A minibinder for a Sulfurospirillum RCK N-terminal domain-containing protein

The surface that the binder covers on its target, an RCK N-terminal domain-containing protein from Sulfurospirillum, is a largely nonpolar patch of helices and loops with several charged side chains. The binder, 65 residues long, lays two helices across it.

Target sequence: MIIIGHPLIPFKPLYRVMKSEDIKKTKPNSTILIDIKNTKLLLFSKAQNINFALHVNSLKDACLANAIGAKYIIVDKFISKKVQHLATEYLFDSKILLQINSDHDIEKVAKKLIDGVIYKKSIL

Starting binder sequence: MRRGRGGTRRERRERREERKRLSQAAADEFLRRLSRLYAEDPNPPDSEVDDLADALADKLEEINQ

The two are predicted to dock like this:
């Protein structure tokens, strides 16, 4: 299980980015978090071979995110089980991360067959 | 192709890999069309972008059935 943002587990930070000019302000080899509706930035990131993550709220957007090559697909608790099932069935290369706020949520996720979790505070 | 008619483990793996290749090709076409759209209009209507995304979603559903 992938765990991002836990103090005992080393991680590369995720940087929320709104425009391509801001990518140069992120650390090398970091992953950027893009709004899926920001298709201009998505296109730029693909052209520059930049790792990106997308927060999605639907199965449709999860499929799109995987197809366009997101490294991580970030979901809330309400769709995480359905998205992970789809990811397993369709052989997603993208990893499904449940956004969490506390260690209590890790125990719940450990009982599910989900790829990982991300602490909201680890998004810079 | 039909679920339950997958044959051997090797044949099932090969079909999954083929669906993956087809999905990547569909995504590449989407990215090409999106790039053309931005080249023609730096601020394209949301409906045009949504139409391209819907076309990709439809194709992915077709590939994975």
């Amino acid at each position: 299980m992938i765990i991002i943002g836990h103090p005992l587990i080393p991680f590369k930070p995720l940087y929320r980015v709104m425009k391509s000019e801001d990518i140069k302000k992120t650390k090398p080899n970091s992953t950027i978090l893009i709004d899926i509706k920001n298709t201009k930035l998505l296109l730029f990131s693909k052209a520059q071979n930049i790792n990106f993550a997308l927060h999605v709220n639907s199965l449709k957007d999860a499929c799109l995110a995987n197809a366009i090559g997101a490294k991580y697909i970030i979901v809330d608790k309400f769709i995480s089980k359905k998205v992970q099932h789809l990811a397993t069935e369709y052989l997603f290369d993208s990893k499904i991360l449940l956004q969490i706020n506390s260690d209590h949520d890790i125990e719940k996720v450990a009982k599910k067959l989900i790829d990982g979790v991300i602490y909201k505070k680890s998004i810079l | 192709m039909r679920r339950g008619r997958g044959g051997t483990r090797r044949e099932r793996r090969e079909r999954r890999e083929e669906r993956k290749r087809l999905s990547q090709a569909a995504a590449d076409e989407f990215l090409r069309r999106l790039s053309r759209l931005y080249a023609e209009d730096p601020n394209p209507p949301d409906s045009e972008v949504d139409d391209l995304a819907d076309a990709l979603a439809d194709k992915l559903e077709e590939i994975n059935q």

The target's helices supply nonpolar L42, L43, C63, L64, A67 and I68, along with T39, E89, Y90 and the lysines K40, K46 and K60. Its loops add I36, K37, L91, F92 and D93. All structures and binding outcomes here are computational estimates, and none has been measured. Each candidate is made from the best design so far and compared with it.

1. A57→S adds a hydroxyl to an alanine in the binder's second helix that rests against target K60. In predicted binding against the best design so far, it is a tie, and the edit is not kept. Serine still touches K60, and binder A27 picks up target I68. The hydroxyl seems to be tolerated without adding anything useful.

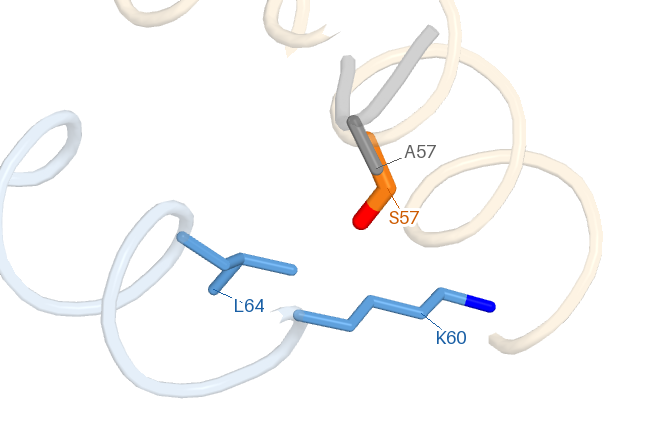
A57→S near target K60 and L64, with the old side chain in gray, the new one in orange and target residues in blue. In every panel, a dashed line is a polar contact in that particular model; some don't hold up in repeat predictions, and the text doesn't count them.

2. L34→I rearranges a first-helix side chain that lies against target T39 and L43. The predicted result is a large loss of binding, so leucine stays. No reliable bound arrangement emerges, leaving no contacts to explain the loss. Since the two residues are the same size, shape may matter here.

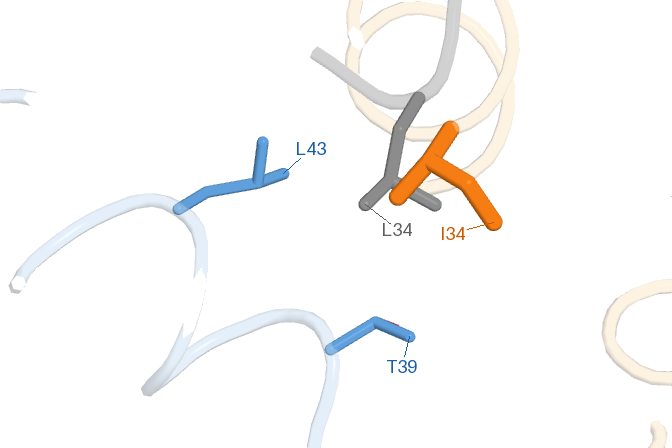
L34→I beside target T39 and L43.

3. N64→H replaces an asparagine near the end of the second helix that touches target Y90. After this edit, the binder is expected to show about the same affinity, and the edit is set aside. Histidine keeps the contact and adds a backbone hydrogen bond with Y90, which apparently is worth little by itself.

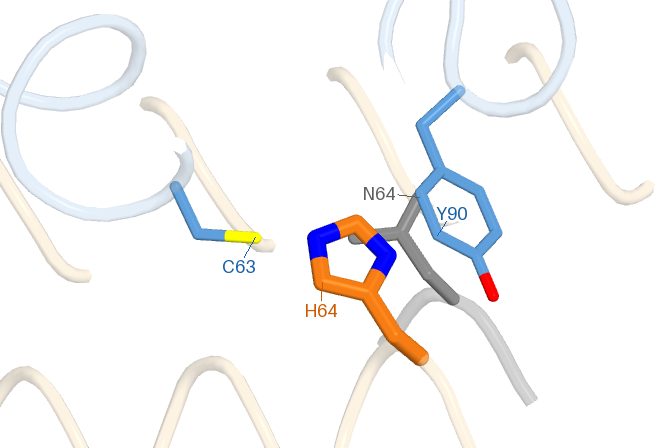
N64→H beside target C63 and Y90.

4. Y38→M/D54→A alters both helices. Binder Y38 lies against target T39 and K40, hydrogen bonding to T39 and to the backbone of K40, while binder D54 forms a salt bridge with target K60. Predicted binding goes down sharply, and both edits are dropped. The binder can no longer be placed with confidence. Losing the hydroxyl or the carboxylate could be responsible, but their effects cannot be separated.

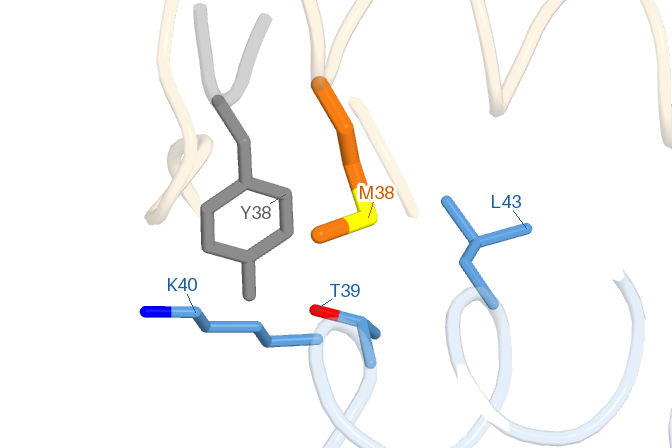
Y38→M with target T39, K40 and L43.

5. K20→L puts leucine in place of a first-helix lysine that forms a salt bridge with target D93. Compared with the best design so far, its modelled binding is judged far worse, and lysine is retained. The model finds no convincing complex. Leucine cannot pair with a carboxylate, so the charge pair may help position this part of the helix.

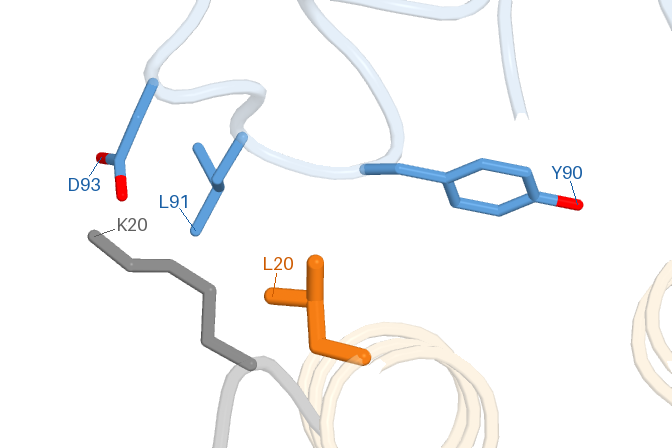
K20→L with target Y90, L91 and D93.

6. L31→G removes a first-helix side chain that leans on target K46. The predicted advantage goes to the best design so far, by a wide margin. How this candidate would sit on the target is uncertain. Glycine offers no side chain for packing and tends to destabilize helices, and either effect could contribute.

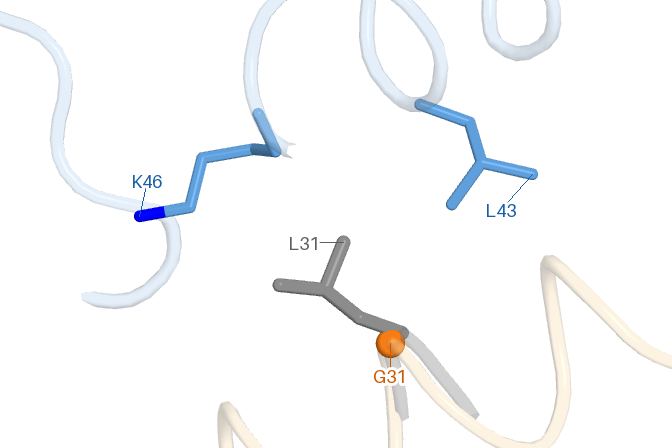
L31→G, overlaid on the earlier design's bound position, near target L43 and K46.

7. L60→F puts an aromatic ring where a second-helix leucine meets target C63 and A67. The computed result is a heavy loss of binding, and the edit is discarded. There is no dependable complex to inspect. One possibility is that leucine sits close to the target helix over these small residues, leaving too little room for a rigid ring.

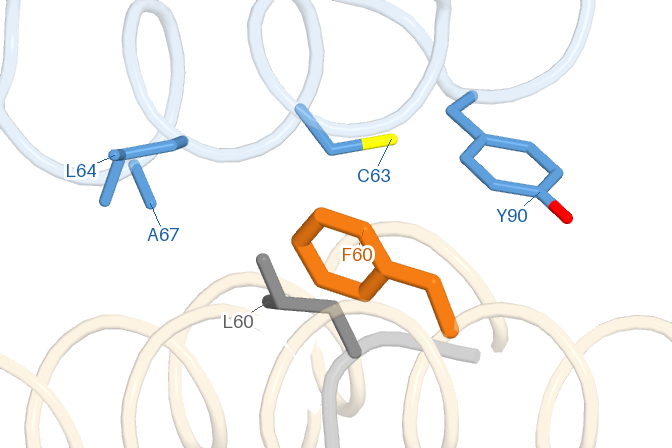
L60→F among target C63, L64, A67 and Y90.

8. D54→W exchanges the binder aspartate paired with target K60 for tryptophan. After this edit, the binder is predicted to lose much of its affinity, so aspartate remains. No clear binding position is found. Both candidates that remove D54 fare badly, which suggests that its salt bridge matters, although tryptophan's bulk may also interfere.

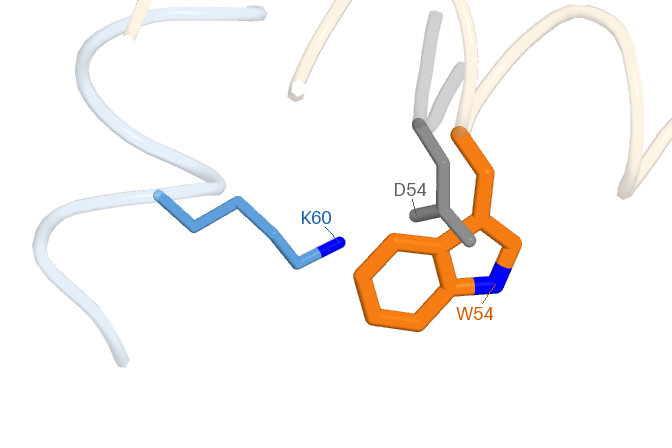
D54→W beside target K60.

9. L31→F enlarges the binder leucine that touches target K46. Predicted binding goes up, and this candidate becomes the best design so far. Phenylalanine keeps the K46 contact and also reaches target L43 and I68. The ring probably covers more nonpolar surface, spanning the lysine's hydrocarbon stem and the hydrophobic residues nearby. That reading also fits the loss with glycine.

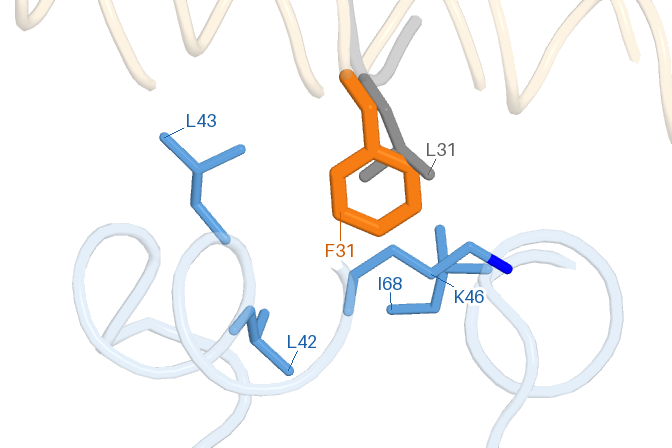
L31→F among target L42, L43, K46 and I68.

10. Y38→D/L60→M changes the binder tyrosine at target T39 and K40, and the binder leucine that now touches target C63, L64 and A67. Modelled binding is judged worse, and neither edit is kept. Aspartate hydrogen bonds to target T39, pairs with K40 and touches L43, while methionine retains only A67. Packing shifts elsewhere, and the salt bridge from binder K20 to target D93 disappears. The new charge pair apparently cannot offset the losses, though neither edit can be blamed alone.

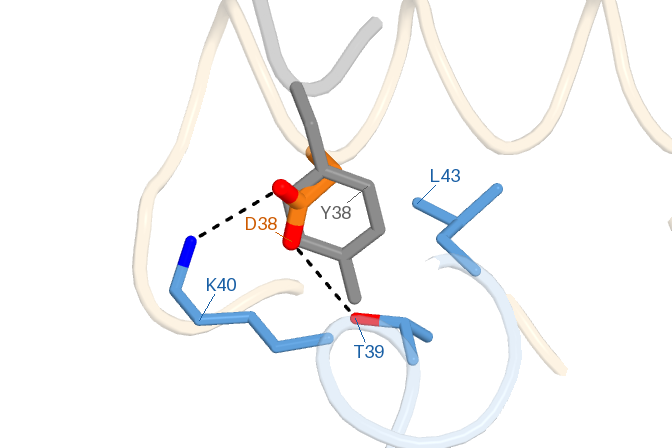
Y38→D with target T39, K40 and L43.

11. R16→K/F30→I changes two first-helix residues, an arginine lying on target L91 and a phenylalanine lying on target I68. In predicted binding, the best design so far holds a large advantage and stays in place. The candidate has no trustworthy bound structure. The edits preserve charge and nonpolar character respectively, so reach or shape may matter at one or both sites.

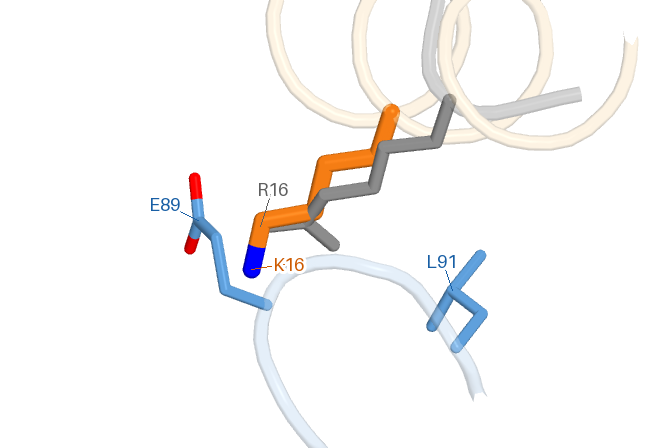
R16→K near target E89 and L91.

12. F31→I/E48→K replaces the binder ring that touches target L43, K46 and I68, and reverses a second-helix charge that has no consistent target partner. The predicted result is a loss of binding, and the pair is rejected. Isoleucine holds L43 and K46 but misses I68, while binder Y38 gains target L43. Shorter reach is a plausible cause, though the charge reversal could contribute.

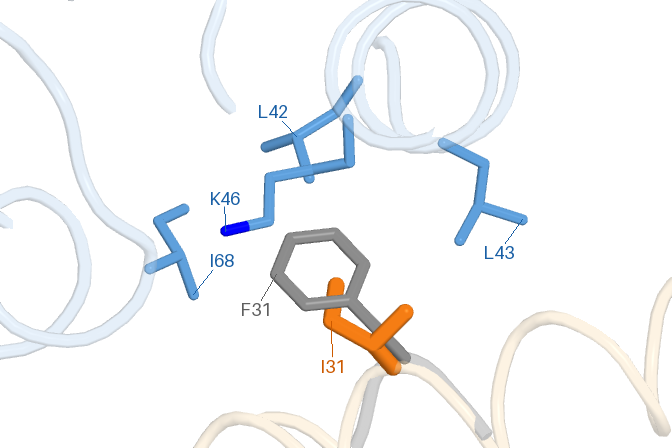
F31→I among target L42, L43, K46 and I68.

13. L34→V/A57→Y shrinks the binder leucine on target T39 and L43, and enlarges the binder alanine now on target K60 and L64. Affinity is expected to be about level with the best design so far, which stays unchanged. Valine keeps leucine's partners and the new tyrosine adds target C63, but binder Y38 loses its hydrogen bond to target T39. Both edits may be neutral, or a gain from one may hide a cost from the other.

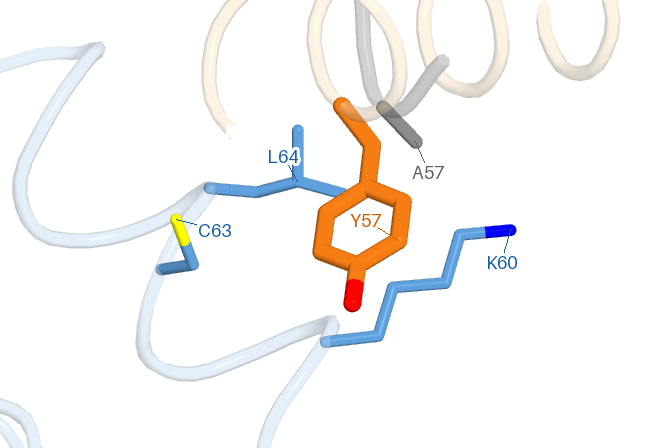
A57→Y with target K60, C63 and L64.

14. N64→M swaps the binder asparagine at target Y90 for a longer, nonpolar side chain. Computed binding goes up, and the edit is carried forward alongside F31. Methionine touches Y90, makes a backbone hydrogen bond with it, and reaches target C63. Histidine makes such a bond too without a gain, so the added nonpolar packing is the likelier explanation.

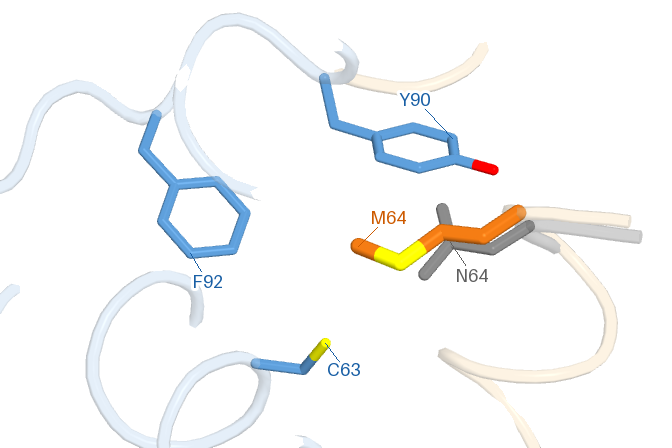
N64→M with target C63, Y90 and F92.

15. L60→F is now made in the binder carrying F31 and M64, where the leucine contacts target C63, L64 and A67. Its predicted binding is judged far worse, and leucine is kept. The ring touches C63 and A67 but loses target L64. A large loss in two backgrounds suggests that phenylalanine's shape suits this spot poorly.

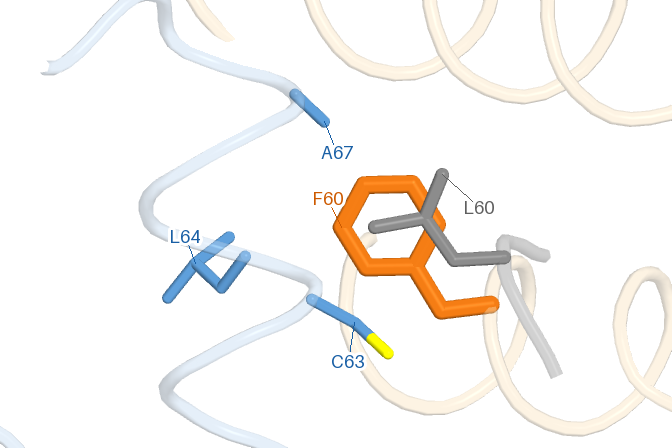
L60→F with target C63, L64 and A67.

16. M1→S/A53→L changes the binder's first residue, in a loop with no lasting target contact, and a second-helix alanine that only grazes target L64. The predicted advantage goes to the candidate, and both edits are adopted. Leucine reaches target I36, and binder D50 gains a salt bridge with target K37. Binder F30 and F31 both pick up target L42, though F31 gives up L43. Serine finds no regular partner, so the new packing is a plausible cause, but neither edit is tested alone.

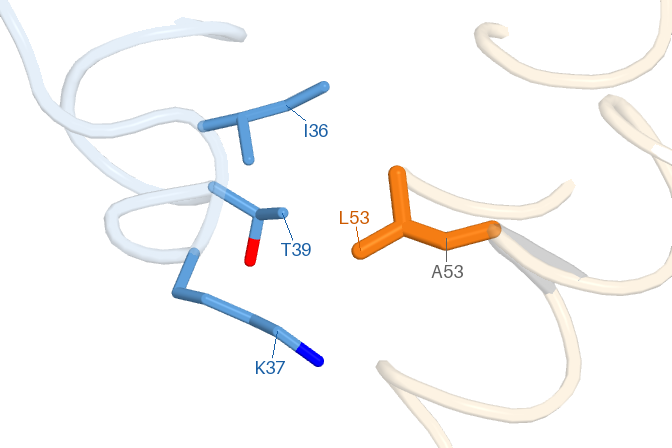
A53→L with target I36, K37 and T39.

17. R19→A trims a first-helix arginine that rests on target Y90. The computed result is parity in binding with the best design so far, and arginine stays. Alanine makes no persistent contact with the target, which suggests that the arginine's contact contributes little.

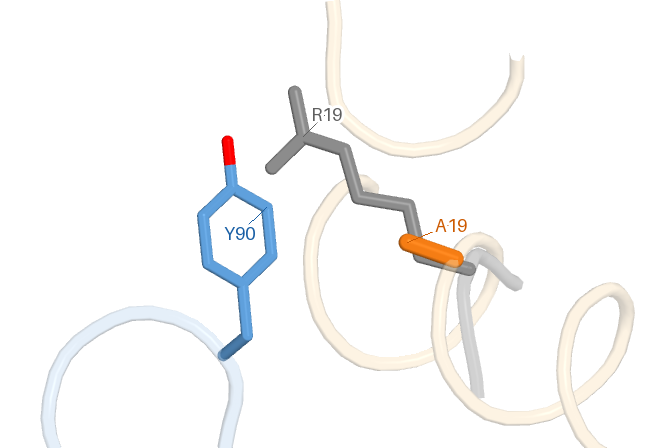
R19→A beside target Y90.

18. L34→I/L53→S changes the binder leucine on target T39 and L43 and the one on target I36. After these edits, the binder is predicted to show a large loss in affinity, and neither is kept. Isoleucine retains its partners, but serine leaves I36 and only brushes target T39 and L64. Binder F30 and F31 lose target L42, with F31 regaining L43, and binder L56 loses target L64. Thinner nonpolar packing may explain this, but L34→I is also damaging alone, so serine's share is unknown.

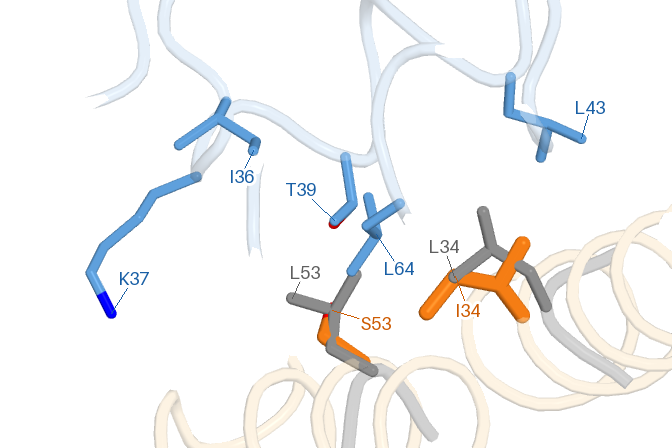
L34→I/L53→S with target I36, K37, T39, L43 and L64.

The best design overall is candidate 16, which carries M1→S/L31→F/A53→L/N64→M. It is predicted to bind far better than the starting design, and its interface is modelled with confidence.

Final binder sequence: SRRGRGGTRRERRERREERKRLSQAAADEFFRRLSRLYAEDPNPPDSEVDDLLDALADKLEEIMQ

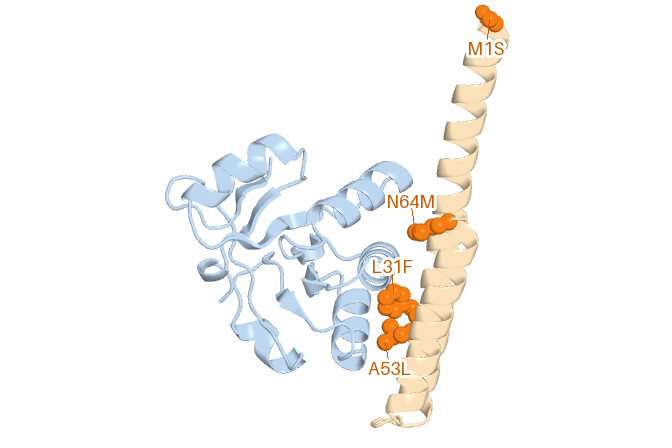
The whole final complex, with the target in pale blue, the binder in pale orange and the side chains that differ from the start as orange spheres.

The predictions favor broad, closely fitted nonpolar coverage of this target. On the binder's first helix, that means phenylalanine at 31, spanning target L42, K46 and I68, with F30 beside it and leucine at 34 on target T39 and L43. On the second helix, it means leucine at 60 over target C63, L64 and A67, and flexible methionine at 64 against target C63 and Y90. Leucine at 53, reaching target I36, probably helps too.

The predictions also favor keeping the polar partners: binder K20 for target D93 and binder D54 for target K60. Binder Y38 at target T39 and K40 appears worth keeping, although it is changed only in paired edits, as are binder R16 and F30. Binder positions 19 and 57 look more permissive.

The predictions argue against removing those two salt bridges, shrinking the side chain at binder position 31, or placing isoleucine at 34 or phenylalanine at 60. Added bulk is favored only at certain sites, where it can reach more nonpolar surface while leaving the surrounding fit largely intact.